Editing a minibinder against the CWC23 J domain

The target was the J domain of pre-mRNA-splicing factor CWC23 from Saccharomyces cerevisiae: NLYDVLELPTPLDVHTIYDDLPQIKRKYRTLALKYHPDKHPDNPSIIHKFHLLSTATNILTNADVRPHYDRWL

The starting binder was: LLEELLSLLERLIRIAKKTLEEVAADVEALAANPGAPEEDREITYDIYLLSKSMYNFLRRKYEEFKNGNFSDEEIESAIIFVRAMLAQQ

Backbone model:
Amino acid sequence: NLYDVLELPTPLDVHTIYDDLPQIKRKYRTLALKYHPDKHPDNPSIIHKFHLLSTATNILTNADVRPHYDRWL
Amino acid sequence: LLEELLSLLERLIRIAKKTLEEVAADVEALAANPGAPEEDREITYDIYLLSKSMYNFLRRKYEEFKNGNFSDEEIESAIIFVRAMLAQQ
């Protein structure tokens, strides 16, 4: 689940979604810096973590896509 | 519509399976290396669990759409999400 990737609670309420956007971006910045491939050059799997972080952020901050994902959950 | 969704999901599932296989191999390699830092083992195993969860989720959704009776609206909504995921690859 993409919320798990960002270490965020899965929203149960539409109002929570609107409050989430700045939190989602802030969490992405923190995690992206922590798991950046340049900081873990000897870990070949780290690129997959970084990619998951970017994917989750892009999906959850895209108003045209996020409702479709939340519907799937 | 349904054929398009299933084709897109098959592509996304293949990518997810490849990633899972790569991370699983990395977990095994770290297990065979007693000198590996514990932090690297923990990070790689967490990536493995996330990769496995994503793969299982996509496979489950594939079977749900294949075996279910979904409206065109529901199928179109799923296509939007799957296309967005493929665009991130």

All structures and binding effects here were predicted by computation, not measured.

The first trial changed the binder's S to G at position 7, D to Q at 26 and I to M at 43. Predicted binding hardly moved, so the starting design stayed. The longer Q26 reached beyond target S45 to N43 and P44, and M43 added target H40, but the extra contacts brought no net benefit.

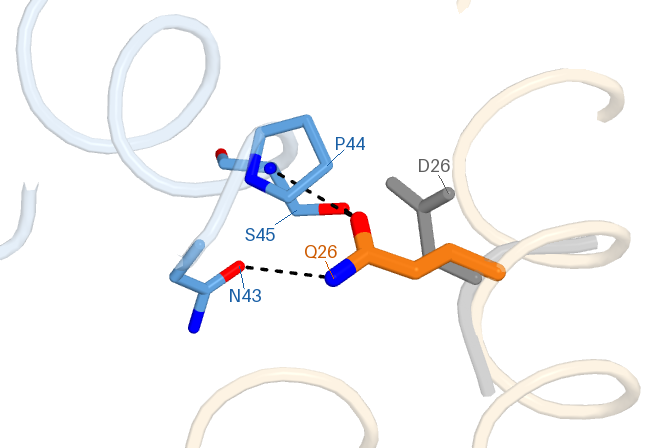
D to Q at position 26, with the old side chain gray, the new one orange and target N43, P44 and S45 blue. Here and below, any dashes link polar atoms that lie close in one sampled model; only those that persist from model to model count as bonds in the text.

For D to Q at position 26 with L to E at 50, predicted affinity was higher, making this the best design so far. L50 had simply rested against target K49, whereas E50 formed a salt bridge with it and also touched target L52. Q26 traded a hydrogen bond to target S45 for contact with P44. The charge pairing plausibly helped, though neither edit was tested alone.

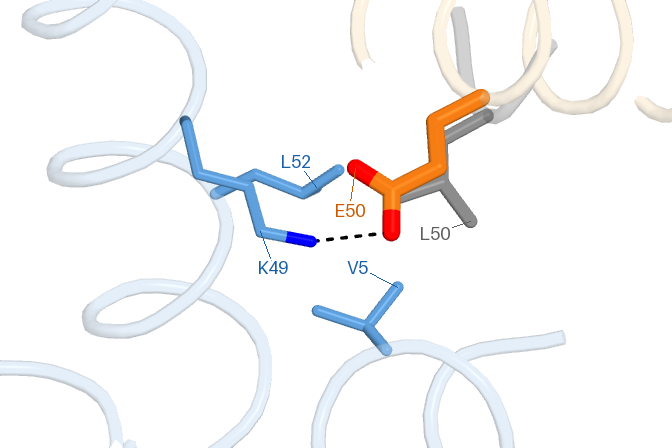
L to E at position 50, with target V5, K49 and L52.

The variant with R to E at position 41, F to E at 57 and E to R at 74 gained predicted strength and was carried forward. E57 only grazed target W72, where F57 had packed, but binder L58 now met that ring and binder M54 met target L52. This repacking may have outweighed placing R74 against the like-charged target R71. Position 41 made no lasting contact.

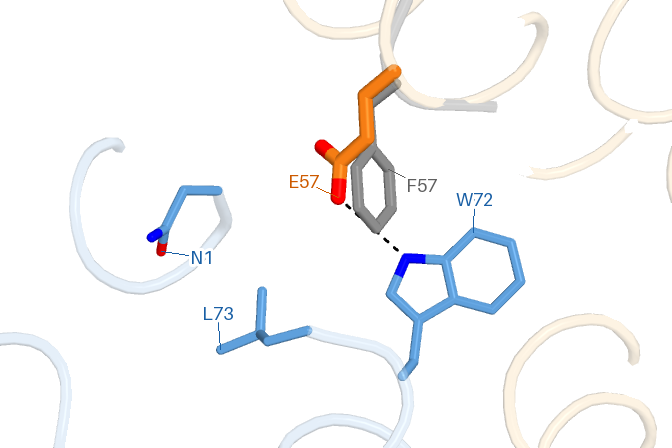
F to E at position 57, with target N1, W72 and L73.

With L to I at position 9, I to M at 43, S to R at 53 and Q to N at 88, the binder was expected to hold slightly more tightly, and became the best design so far. Flexible M43 settled against target Y35 and H40, which I43 had only brushed. I9 kept target W72, N88 kept hydrogen bonds to target H51 and N58, and R53 had no steady partner.

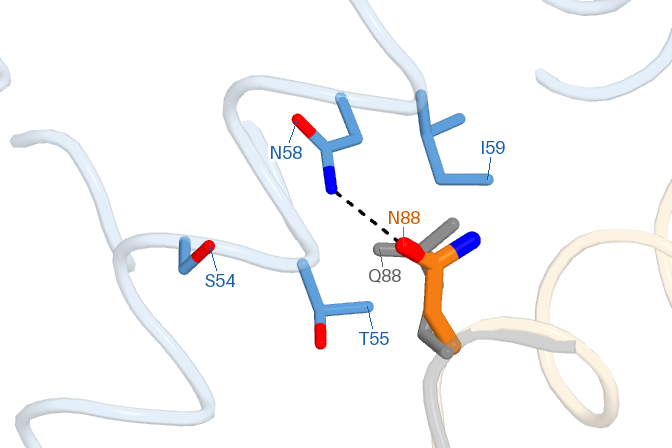
Q to N at position 88, with target T55, N58 and I59.

The predicted effect of M to S at position 43, E to M at 50 and K to I at 61 was a large reduction in binding. Small S43 lost target Y35 and H40, neutral M50 lost the salt bridge to target K49, and I61 could not replace lysine's hydrogen bond to the target W72 backbone. Any of these losses could have mattered.

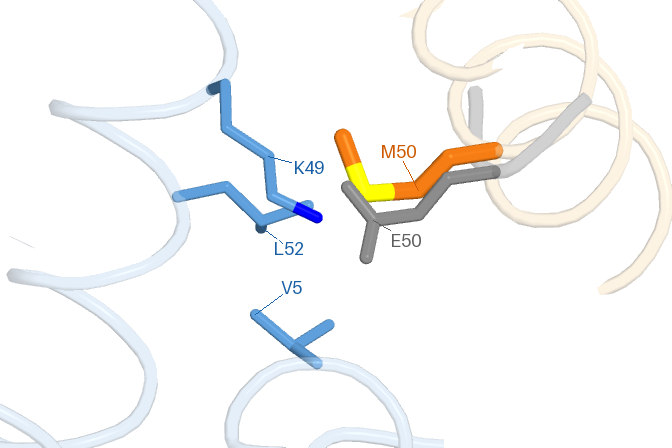
E to M at position 50, with target V5, K49 and L52.

Next came Q to D at position 26, E to D at 73, R to E at 74 and N to Q at 88. Together they hurt predicted binding. D73 preserved a salt bridge to target R71, but E74 gave up arginine's hydrogen bond to that residue's backbone. D26 bonded to target S45 and Q88 added packing against target N58, so the contacts identified no clear culprit.

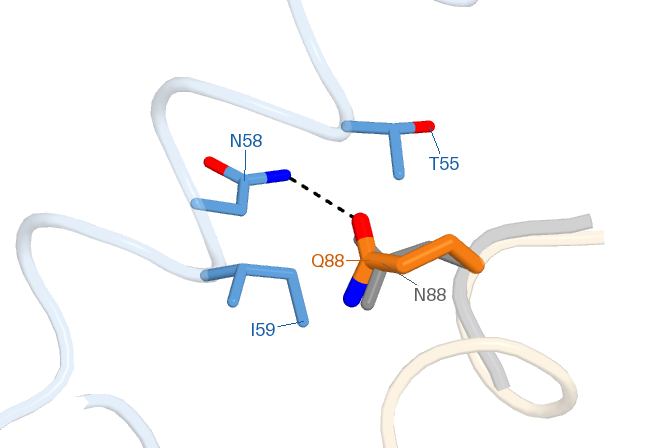
N to Q at position 88, with target T55, N58 and I59.

For T to L at position 19, E to Y at 50 and V to Y at 82, computed affinity was far lower than for the best design so far. L19 still met target H48, but Y50 abandoned target K49 for N1 and V5. Binder positions 82 and 9 both lost target W72, suggesting that tyrosine fitted poorly where valine had sat.

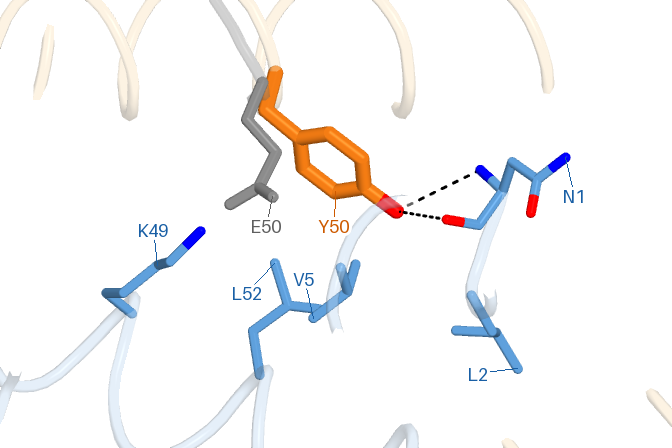
E to Y at position 50, with target N1, V5, K49 and L52.

The variant with E to N at position 50 and M to F at 54 lost predicted strength. Shorter, uncharged N50 scarcely reached target K49, and rigid F54 did not reproduce methionine's contact with target L52. The binder's second helix had given up both a charge pair and a hydrophobic contact.

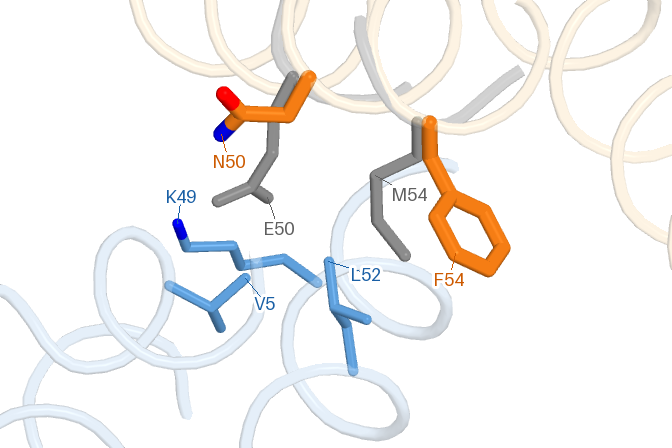
E to N at position 50 and M to F at 54, with target K49 and L52.

With V to E at position 23, K to W at 61, S to Y at 77 and F to H at 81, the binder was expected to hold far more weakly. The old residues had engaged target S45, I59, H68, Y69 and W72. The variant could not be placed reliably, so its contacts offered no explanation.

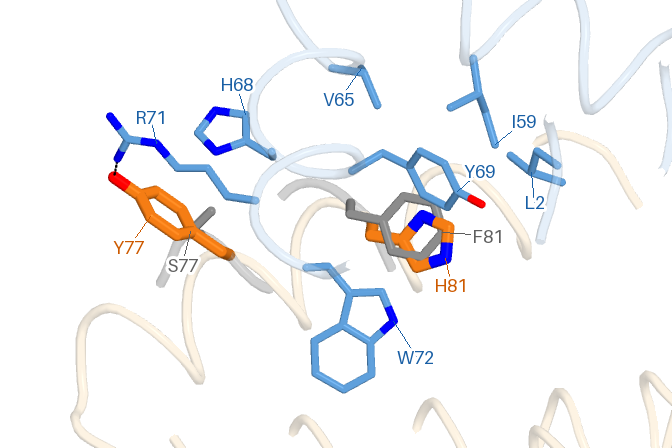
F to H at position 81 and S to Y at 77, with target I59, H68, Y69 and W72.

The predicted effect of I to H at position 9 and E to Y at 39 was neutral, and neither was kept. H9 lay against target W72 as isoleucine had, suggesting some tolerance there. Position 39 went from grazing target H40 to having no stable partner.

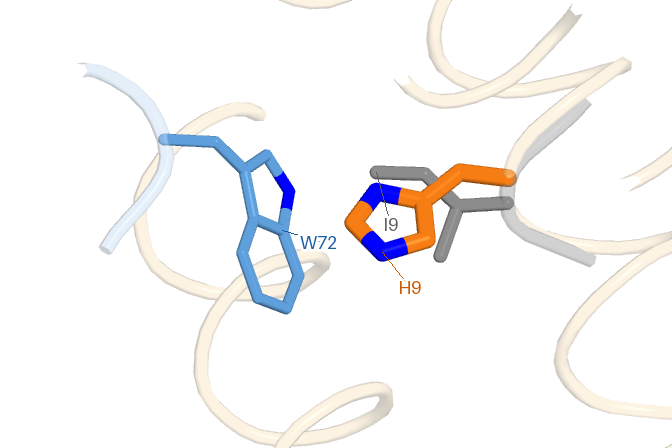
I to H at position 9, with target W72.

Another trial combined Q to Y at position 26, E to D at 50 and K to W at 61. It badly hurt predicted binding. Y26 bonded to the target D42 backbone, and D50 kept the salt bridge but lost target L52. W61 moved to target Y69, giving up the hydrogen bond to target W72, which also lost contact with binder I9 and F81. The bulky replacement may have disturbed that whole cluster.

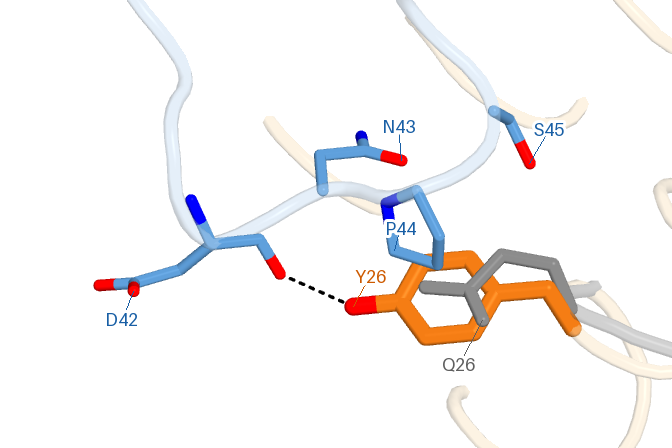
Q to Y at position 26, with target D42, N43 and P44.

For I to L at position 9, Q to N at 26 and R to E at 74, predicted affinity was similar, and the best design so far stood. L9 retained target W72, and N26 added hydrogen bonds to target N43 and S45. E74 largely let go of target R71, a loss that was apparently either cheap or compensated.

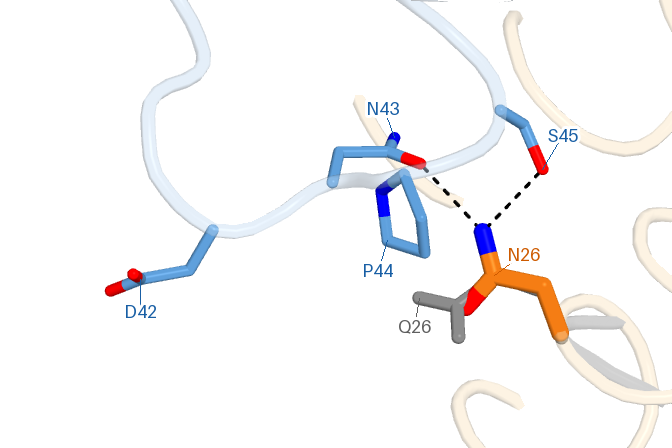
Q to N at position 26, with target N43, P44 and S45.

The variant with Q to A at position 26, E to D at 39 and S to D at 77 lost modelled binding strength. Little A26 only skimmed target P44, and D39 had no steady contact. D77 kept the hydrogen bond to target H68 and paired with target R71, but binder E73 lost its own bridge to R71, so one charge pair merely replaced another.

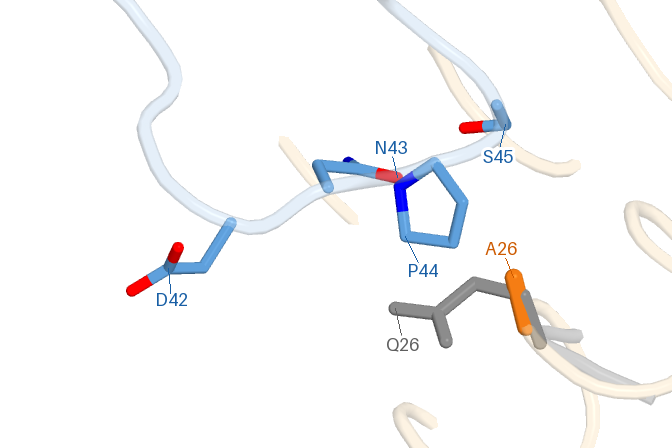
Q to A at position 26, with target N43, P44 and S45.

With Q to A at position 26, M to L at 43, I to F at 47 and M to F at 54, weaker binding was predicted. A26 lost target P44, L43 exchanged target H40 for I46, and F47 shifted from target S45 and I46 toward H48. Neither F54 nor binder E50 packed against target L52, hinting that the added rings suited this surface poorly.

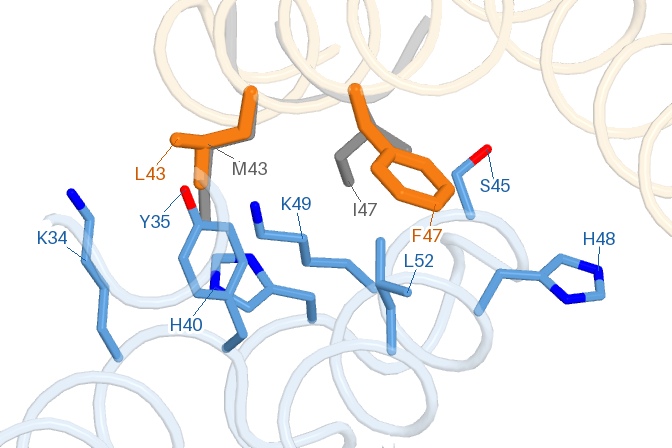
M to L at position 43 and I to F at 47, with target Y35, H40, H48 and K49.

The computed effect of E to L at position 50 and N to Q at 88 was a reduction in binding. L50 made hydrophobic contact with target V5 and L52 but left K49, while Q88 retained the existing hydrogen bonds. This again suggested that packing was a poor substitute for the salt bridge.

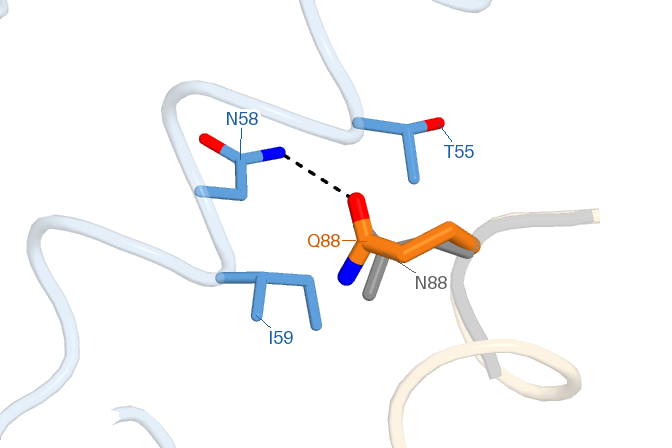
N to Q at position 88, with target T55, N58 and I59.

Then came K to W at position 61, N to S at 88 and Q to S at 89. They sharply weakened predicted binding. S88 added hydrogen bonds to target T55, and S89 remained peripheral. W61, however, lost the bond to the target W72 backbone, and binder I9 and V82 came away from that ring, making this region the likelier cause.

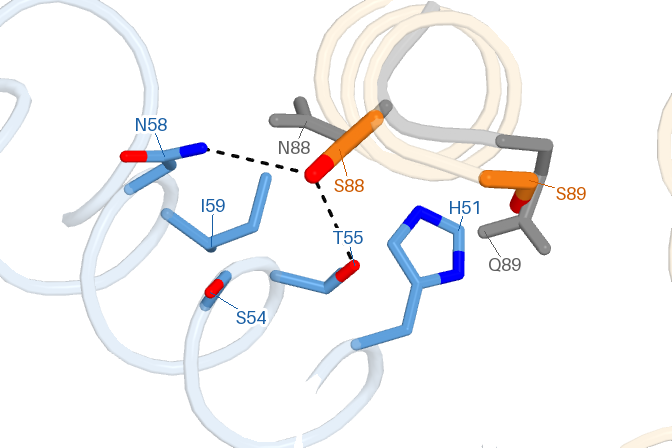
N to S at position 88 and Q to S at 89, with target H51, T55 and N58.

For V to H at position 23, R to V at 74 and F to Y at 81, predicted affinity was higher, and all three were kept. H23, whose ring can both pack and hydrogen bond, bonded to target S45 and lay against H48. Y81 preserved phenylalanine's contacts with target I59, H68, Y69 and W72, while V74 released target R71. No edit could be credited alone.

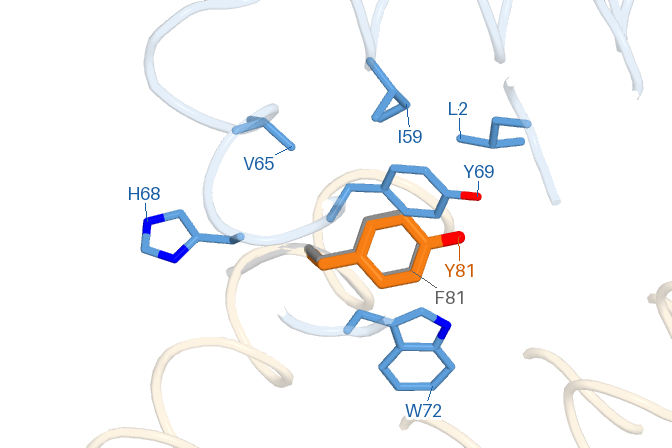
F to Y at position 81, with target I59, H68, Y69 and W72.

The variant with Q to Y at position 26 and S to Y at 77 lost a great deal of predicted strength. Q26 and S77 had hydrogen bonded to target N43 and H68, respectively. Tyrosine may have been too large at 77, but the modelled placement was too uncertain to tell.

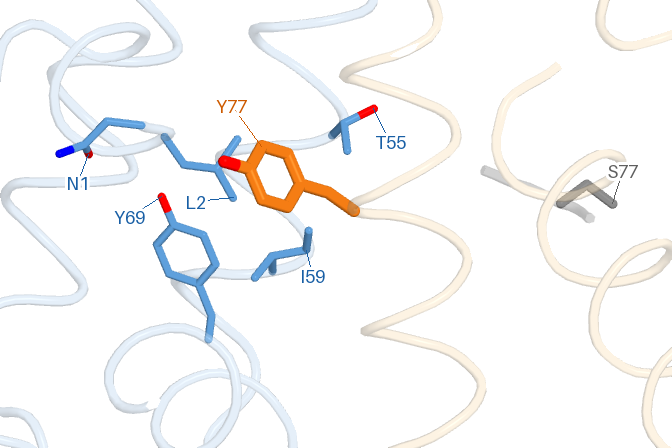
S to Y at position 77, with the old binder overlaid on the new pose beside target N1, L2, T55, I59 and Y69.

With I to L at position 9, T to I at 19, Q to N at 26 and Y to F at 81, the binder was expected to hold less tightly. L9, N26 and F81 kept their predecessors' partners, and I19 gained target H48, so the contacts did not explain the decline.

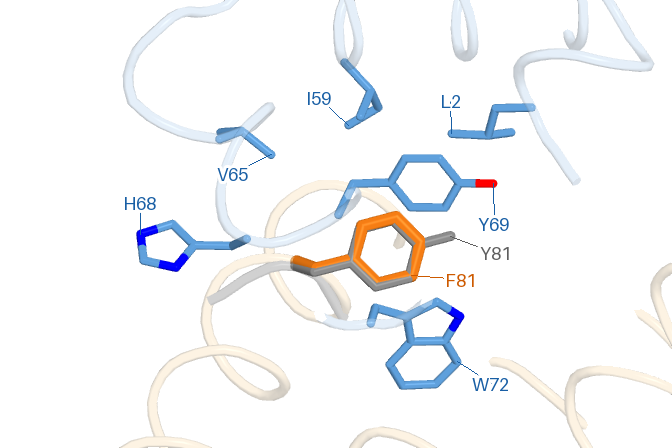
Y to F at position 81, with target I59, H68, Y69 and W72.

The overall best design accumulated the edits of trials 2, 3, 4 and 17. It was predicted to bind far better than the start, with moderate confidence in its interface. Its sequence was: LLEELLSLIERLIRIAKKTLEEHAAQVEALAANPGAPEEDEEMTYDIYLESKRMYNELRRKYEEFKNGNFSDEVIESAIIYVRAMLANQ

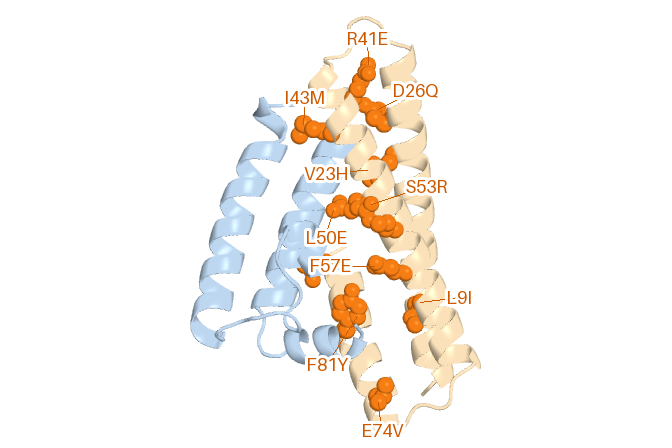
The final complex, with the target pale blue, the binder pale orange and side chains that differ from the start as orange spheres.

Overall, the predictions favored surrounding target W72 with binder I9, L58, F65, A78, V82 and an aromatic residue at 81, while K61 bonded to its backbone. They also favored glutamate at 50 opposite target K49, with flexible or aliphatic binder M43, I47 and M54 on the same helix. Polar side chains completed the interface: H23 and Q26 at target N43 to S45, small S77 at target H68, and N88 at target N58.

Edits always came in groups, but predicted binding fell in every variant that replaced binder E50 or K61, or carried phenylalanine at 54, tyrosine at 77 or 82, or alanine or tyrosine at 26. Those were the changes to avoid, even where they came with new contacts.